# A nanobody against methylated-DNA--[protein]-cysteine S-methyltransferase

The starting design is a 122-residue nanobody modelled against a Bacteroidales methylated-DNA--[protein]-cysteine S-methyltransferase. All structures and binding effects here are computed predictions, not measurements.

Target sequence: MSNQERQSRYKIIPITVDDEKNLTIRYDSFDSIYGHIFVAATDKGICYLGIGDEPEMLEELKKRFLNAVLVKQKNQMIKDAVTQVSNPNATTEITFHLKGTEFQLNVWDELLNTKVGETCSYMHIAEKIGRPKAVRAVASAIGQNPVTFLIPCHRIIRSDGTLGGYYWGLDIKKKILKHESTI

Starting design: EVQLQASGGGFVQPGGSLRLSCAASGSTFGIYAIGWFRQAPGKEREFVSAIRTSGRGKSYYADSVKGRFTISRDNSKNTVYLQMNSLRAEDTATYYCAPVYRNGLPDEYDYWGQGTQVTVSS

The two are predicted to dock like this:
Amino acid sequence: MSNQERQSRYKIIPITVDDEKNLTIRYDSFDSIYGHIFVAATDKGICYLGIGDEPEMLEELKKRFLNAVLVKQKNQMIKDAVTQVSNPNATTEITFHLKGTEFQLNVWDELLNTKVGETCSYMHIAEKIGRPKAVRAVASAIGQNPVTFLIPCHRIIRSDGTLGGYYWGLDIKKKILKHESTI
Amino acid sequence: EVQLQASGGGFVQPGGSLRLSCAASGSTFGIYAIGWFRQAPGKEREFVSAIRTSGRGKSYYADSVKGRFTISRDNSKNTVYLQMNSLRAEDTATYYCAPVYRNGLPDEYDYWGQGTQVTVSS
């Protein structure tokens, strides 16, 4: 699949300050081979995905979006996200509605150009966004990715081919990469 | 981006206690936990303990410190504490606190800030 074709299936819309004044965020959870998945969407798109316990992720959302109304309710955007998580090779169209700096949004957008079963380096991402001297900032943005898995931060590894980092989160990254290598 | 400042180190005899503090400022978005790490001269940095920034603050400990160290947080002061009891010579190290992101990072990209020295010696 070409980068252009994959890019056209995904769209990022920035969350504005005005958006934040009146957000309704719908969420639901489901079990997956990677663990328990929590997914949330605004009216415009997926705004959060985490692998972990629902109560902790709700607290993170409340801290992130102080004025948002949170409703446990599955909708079509959440169903589409579930489909894409369950079948990484699906051609599901997904719109993301993300809060972040312009730099963070550019990094997350570049992650969407990676392919299932591939990995690349943090430096490669920095070069692709035209910021080769900003590798640490790129790595920080990748670590802060609000939509784990669907924005595929797991595909970014060290230049020597190792995953790196401390134990935290490494197990999930290993599981996702292993599964992607078999499909 | 969050900035973390470790403090509270010092000299202590074996069996003694110290309490370390990690003060947080700046944005905490995307931070899963705040962790303590330590590095002795000539050795690699190792994980000590972490506490989640959400919920009731689930805590994690390296095996070498379980039962002796206790991590806690005070959200009103944006500060995480590491209470270190029954200290041993092997605990001598520079202690760092660092953010733990849900989508982990290689060590070279973490912000390690200024550490605080803990020396356990008779």

Numbering is sequential along each chain, without an antibody scheme. The binder's CDR3 lies across target Ala139 and Gly143, with salt bridges from binder Arg102 to target Glu60 and from binder Glu108 to target Arg158. CDR1 and CDR2 meet the target helix spanning Glu56 to Arg64, while loop and framework residues gather around target Tyr166 and Trp168.

## The CDR3 tip

The R102N/L105P mutant looks like a step backward in predicted binding. Binder Asn102 gives up the salt bridge to target Glu60, and binder Pro105 rests on target Tyr122 instead of Ala139 and Gly143. The lost charge pair may contribute, and the starting design remains the current lead.

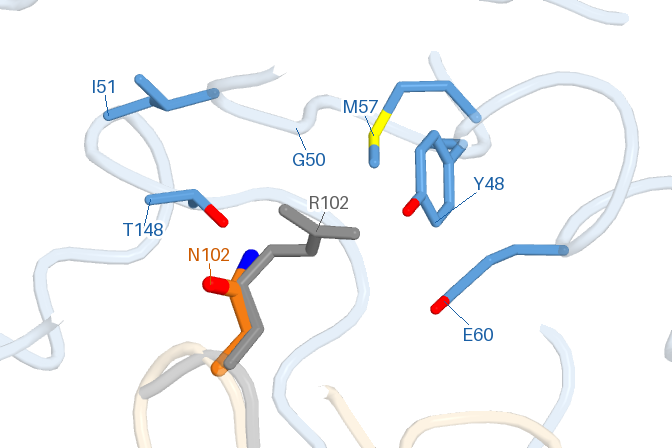
R102N near target Tyr48, Ile51 and Glu60, with the old side chain gray, the new one orange and target residues blue. Each close-up shows one of several predicted models, with close polar atoms joined by dashes; the description keeps to bonds found in a majority of the models.

With R102P/N103G, predicted affinity falls steeply. The model cannot place this binder reliably, so the explanation is tentative: the edits remove the side chains that paired with target Glu60 and hydrogen-bonded to Gly143, Asn145 and Thr148.

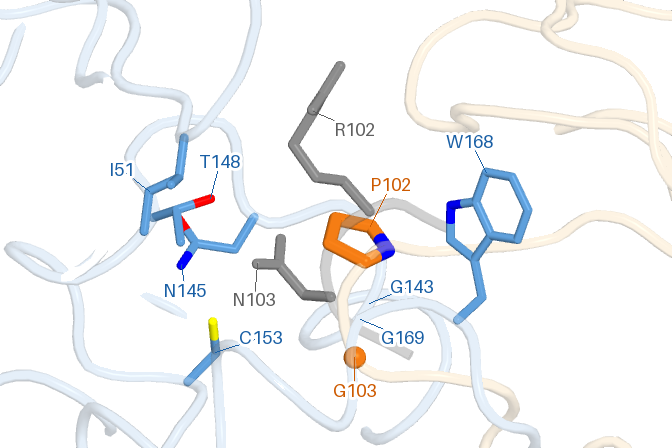
R102P/N103G laid onto the earlier pose, beside target Gly143, Asn145 and Thr148.

The G104A/L105P variant, as modelled, seems a stronger binder and becomes the current lead. Binder Ala104 only brushes the target, while Pro105 trades leucine's contacts with target Ala139 and Gly143 for Tyr167. Both edits restrict the backbone and may steady the loop, though neither can be credited alone.

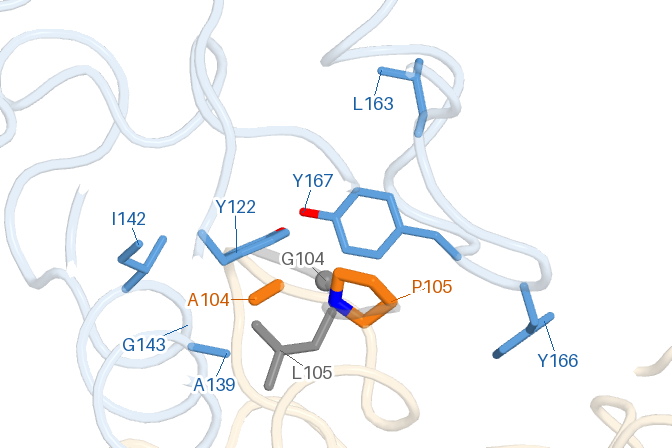
G104A/L105P among target Tyr122, Ala139, Gly143 and Tyr167.

## CDR1, CDR2 and the acidic helix

For this binder, Y32K/S54F is predicted to help binding, and both edits carry forward. Binder Lys32 has less contact with target Trp168 than tyrosine did. Where binder Ser54 met only target Glu59, phenylalanine also covers Glu56, Glu60 and Lys63, plausibly using the carbon stems of these charged side chains. The pose shifts, bringing binder Phe29 against target Tyr48 and Glu60.

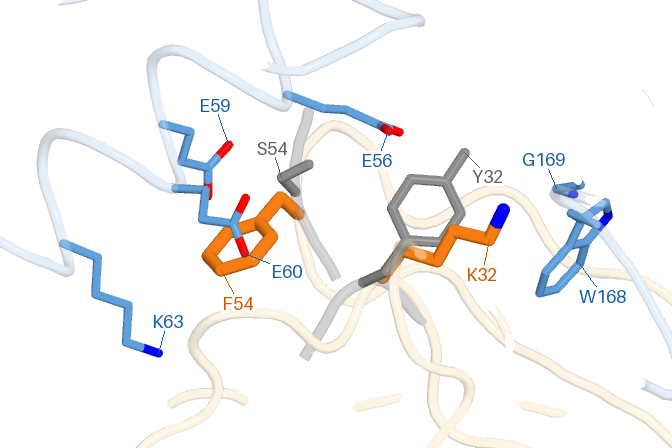
Y32K/S54F with target Glu56, Glu59, Glu60, Lys63 and Trp168.

## Around target Cys153

The binder bearing I31V/N103F is expected to hold the target less well than the current lead. Binder position 31 stays peripheral. Binder Phe103 exchanges asparagine's hydrogen bonds for a pocket lined by target Thr148, Cys153, His154, Gly169, Ile172, Lys173 and Ile176. The pose shifts and hydrogen bonds to target Ser140 and Gln144 disappear, perhaps outweighing the new packing.

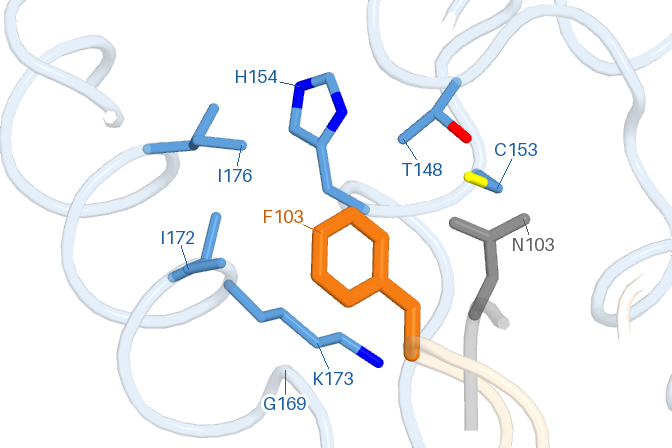
N103F among target Cys153, His154, Ile172 and Ile176.

The K58Y/R102N mutant looks like a setback in the model. Binder Tyr58 only grazes target Glu56. In the current lead, binder Arg102 pairs with target Glu60 and hydrogen-bonds to Tyr48, Thr148 and nearby backbone. The shorter asparagine bonds to just Gly143 and Thr148. Binder Lys32 takes over the salt bridge in a shifted pose, apparently without making up the loss.

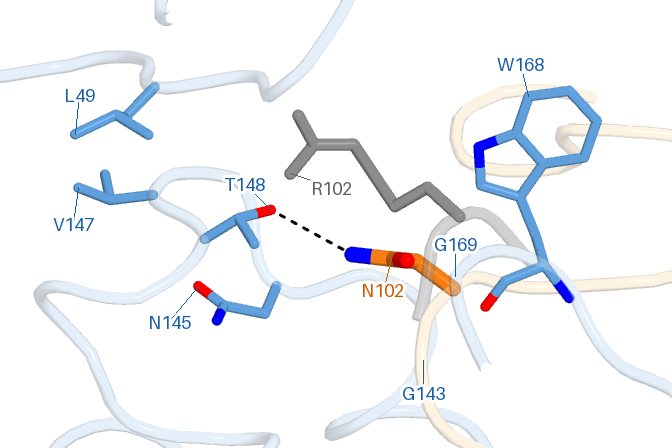
R102N beside target Gly143, Asn145 and Thr148.

With I31V/V100L/R102N/N103F, predicted affinity rises, and this design becomes the current lead. Binder Val31 makes no lasting contact, while Leu100 reaches target Tyr166 as well as Trp168. Binder Asn102 hydrogen-bonds to target Gly143 and Thr148, former partners of binder Asn103. Binder Phe103 fills the pocket and bonds through its backbone to target Trp168 and Lys173.

Only V100L/R102N separates this design from I31V/N103F. The edits therefore seem interdependent, perhaps because a small polar residue at 102 restores the bonds that phenylalanine forfeits.

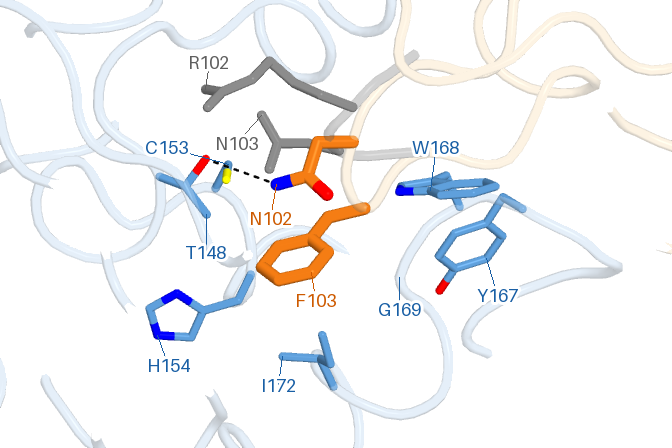
R102N/N103F with target Thr148, Cys153, Trp168 and Ile172.

## The helix face and the pocket walls

The modelled F54E/D107T variant seems a much weaker binder. Binder Glu54 keeps only target Glu56 of phenylalanine's partners, probably because the acidic helix repels it. Binder Thr107 loses a faint contact with target Arg158.

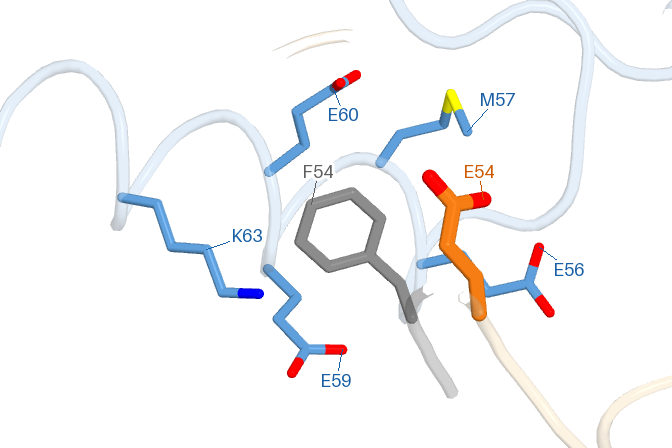
F54E facing target Glu56, Glu59 and Glu60.

For this binder, Y101W/F103Y is predicted to hinder binding severely. Binder Trp101 still meets target Gly143 and Gln144, and binder Tyr103 keeps every pocket contact except target Ile176. The contacts hardly explain so large a drop, though burying a hydroxyl could be costly.

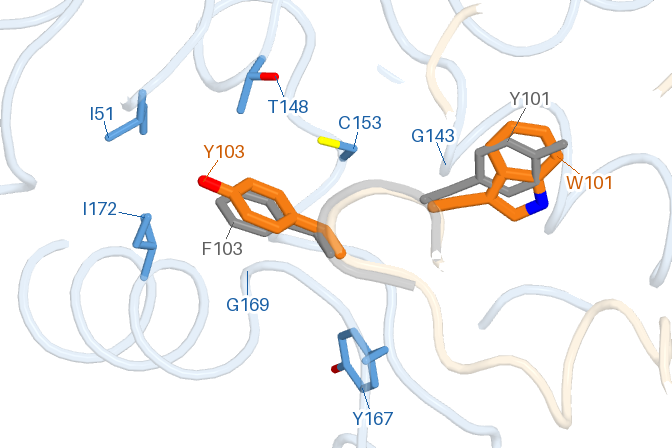
Y101W/F103Y near target Gly143, Cys153 and Ile172.

The binder bearing F103Q/A104T is expected to bind far less well than the current lead. Binder Gln103 retains only target Cys153, and binder Thr104 loses alanine's light contacts. A flexible amide seems a poor substitute for a ring beside the pocket's isoleucines.

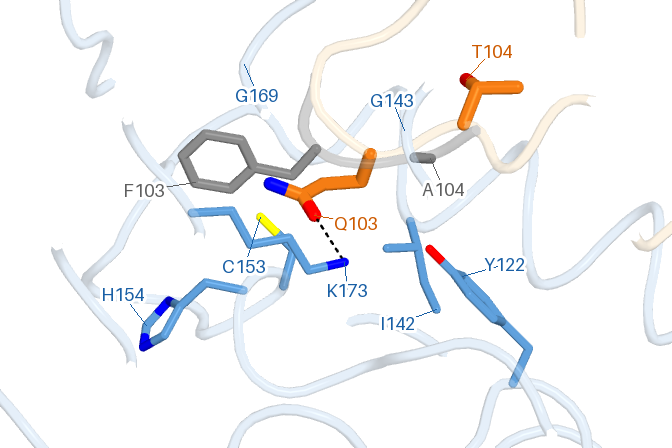
F103Q/A104T with target Tyr122, Cys153, His154 and Lys173.

## The CDR3 flanks and CDR1

The E108V/Y109E mutant looks like a large step backward in predicted binding. Binder Val108 loses glutamate's salt bridge to target Arg158 and its contact with Tyr122. Binder Glu109 leaves target Ala139 and Ser140, which the tyrosine covered. Binder Asp107 now pairs with target Arg158, apparently too little compensation.

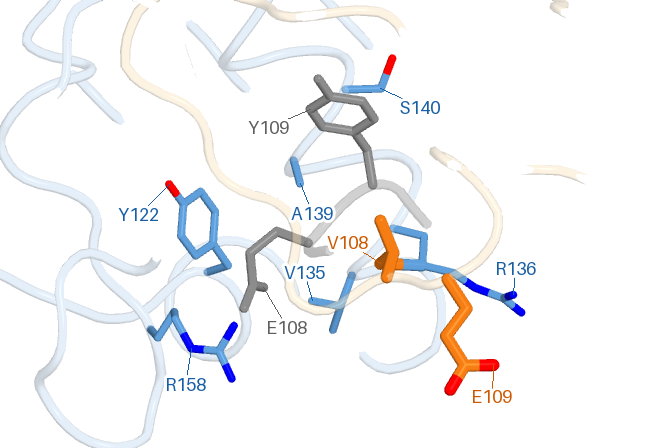
E108V/Y109E near target Tyr122, Ala139, Ser140 and Arg158.

With F29Y/L100T/Y101F/Y109W, affinity is expected to drop sharply. Binder Tyr29 keeps target Arg64 but loses Tyr48, Glu60 and Pro146, and binder Thr100 scarcely reaches target Trp168. Binder Phe101 keeps the old partners, while Trp109 exchanges target Ala139 for Arg136. Lost packing at 29 and 100 is a plausible cause.

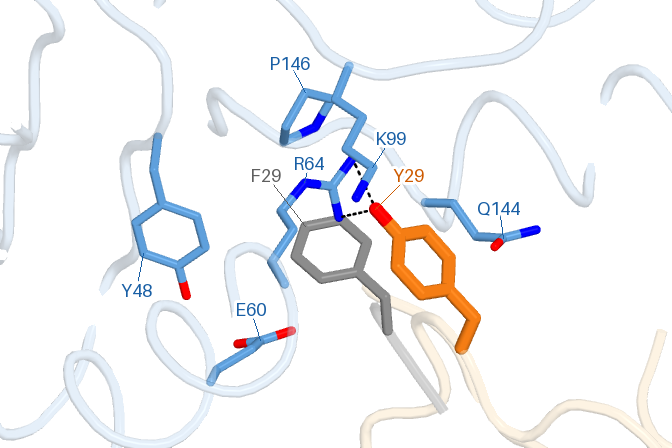
F29Y beside target Tyr48, Glu60, Arg64 and Pro146.

The F29V/R52Y/Y101H/P106A variant, modelled in complex, seems far weaker. Binder Val29 loses the ring's broad contacts, and Tyr52 cannot form arginine's salt bridge to target Glu56. These losses probably matter most, since binder His101 keeps the same neighbours and Ala106 gives up only a glancing contact.

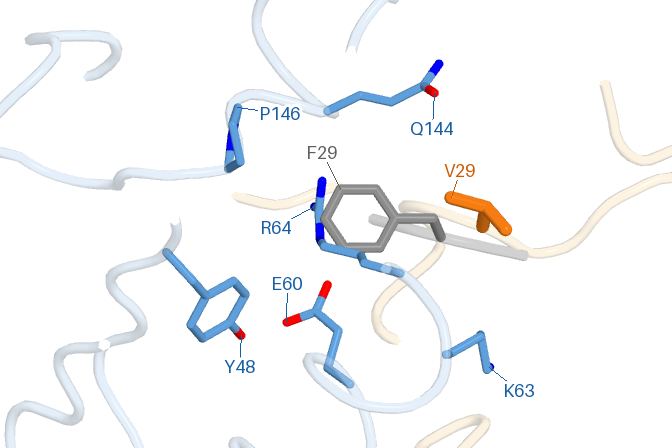
F29V with target Tyr48, Lys63, Arg64 and Gln144.

## The charged edges and central CDR3

For this binder, F54M/D110E is predicted to help binding, and the design becomes the current lead. Binder Met54 covers the same helix residues as phenylalanine. At binder position 110, a backbone hydrogen bond replaces the salt bridge to target Arg136, and binder Asp107 gains a backbone hydrogen bond to that arginine. The contacts do not clearly explain the gain, although flexible methionine may fit the helix better.

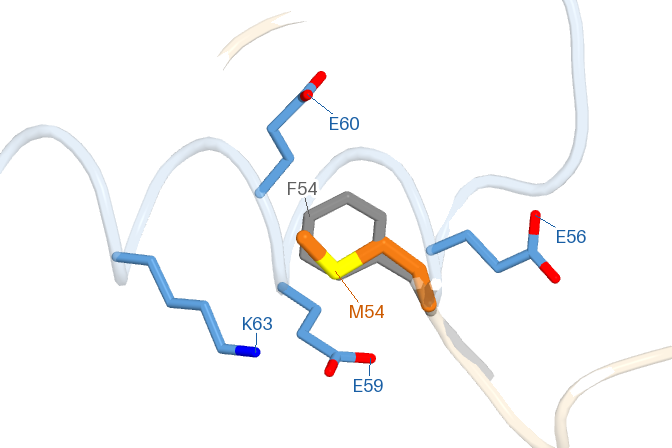
F54M against target Glu56, Glu59, Glu60 and Lys63.

The binder bearing F29T/K32R/P106Y/E108W is expected to hold far more weakly than the current lead. Binder Thr29 retains only target Arg64, while the edits at 32 and 108 lose salt bridges to target Glu60 and Arg158. The new rings find other surfaces, binder Tyr106 around target Tyr166 and binder Trp108 around target Arg136, seemingly without repaying those losses.

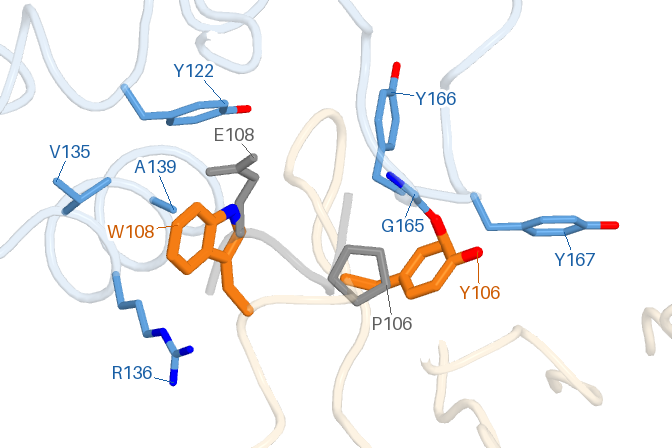
P106Y/E108W near target Val135, Arg136, Gly165 and Tyr166.

The N102D/D107P mutant looks like a major setback in the model. Binder Asn102 makes only light contacts in the current lead, as does its replacement, so the cost may lie in placing a negative charge near target Ile51 and Trp168. Binder Pro107 also loses the backbone hydrogen bond to target Arg136.

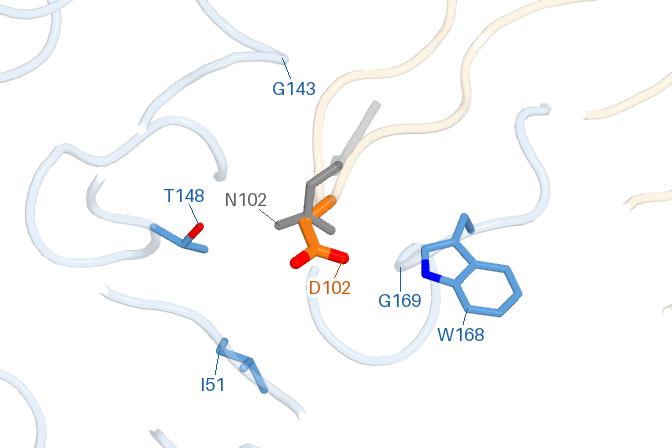
N102D among target Ile51, Thr148 and Trp168.

With R52N/P105Y, predicted affinity decreases greatly. Binder Asn52 still touches target Trp168 but loses the salt bridge to Glu56. Binder Tyr105 leaves target Tyr167 and gains contacts with Tyr122, Leu163 and Gly164, plus hydrogen bonds to target backbone. The lost charge pair or proline's rigidity may be worth more than these additions.

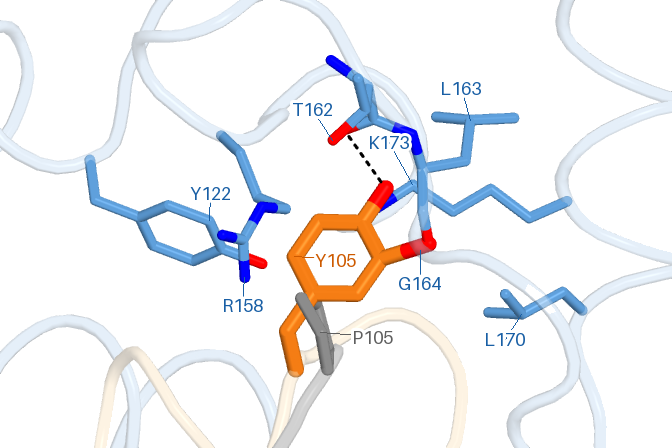
P105Y beside target Tyr122, Arg158, Thr162 and Leu163.

## The whole interface

The best design carries I31V/Y32K/S54M/V100L/R102N/N103F/G104A/L105P/D110E. It is predicted to bind far better than the starting design, with a confidently modelled interface.

Final design: EVQLQASGGGFVQPGGSLRLSCAASGSTFGVKAIGWFRQAPGKEREFVSAIRTMGRGKSYYADSVKGRFTISRDNSKNTVYLQMNSLRAEDTATYYCAPLYNFAPPDEYEYWGQGTQVTVSS

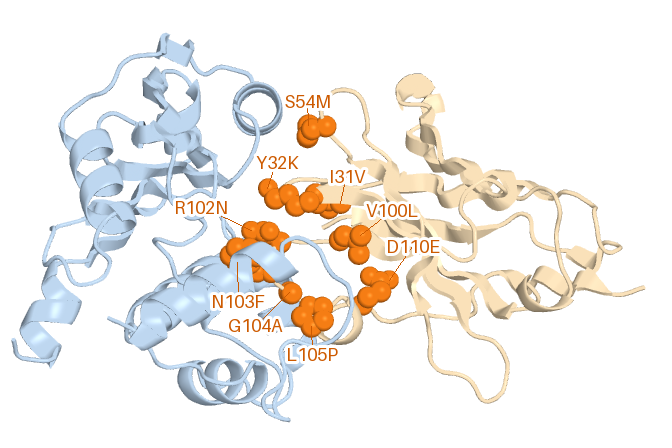
The final complex, with the target pale blue, the binder pale orange and side chains that differ from the start as orange spheres.

The predictions favor binder Phe103 in the target's Cys153 pocket, accompanied by binder Leu100 and Asn102 and followed by compact Ala104 and Pro105. Along the acidic helix they favor binder Phe29 and a sizeable nonpolar residue at 54. Binder Lys32, Arg52 and Glu108 supply charges complementary to target Glu60, Glu56 and Arg158, respectively, while binder Tyr101 and Tyr109 cover the target helix from Ala139 to Gln144.

The predictions disfavor designs with acidic residues at binder positions 54, 102 or 109, polar replacements for Phe103, substitutions at Phe29, or salt bridges traded for bulk. Because the edits come in groups, these preferences apply to combinations, most clearly across binder positions 100 to 103.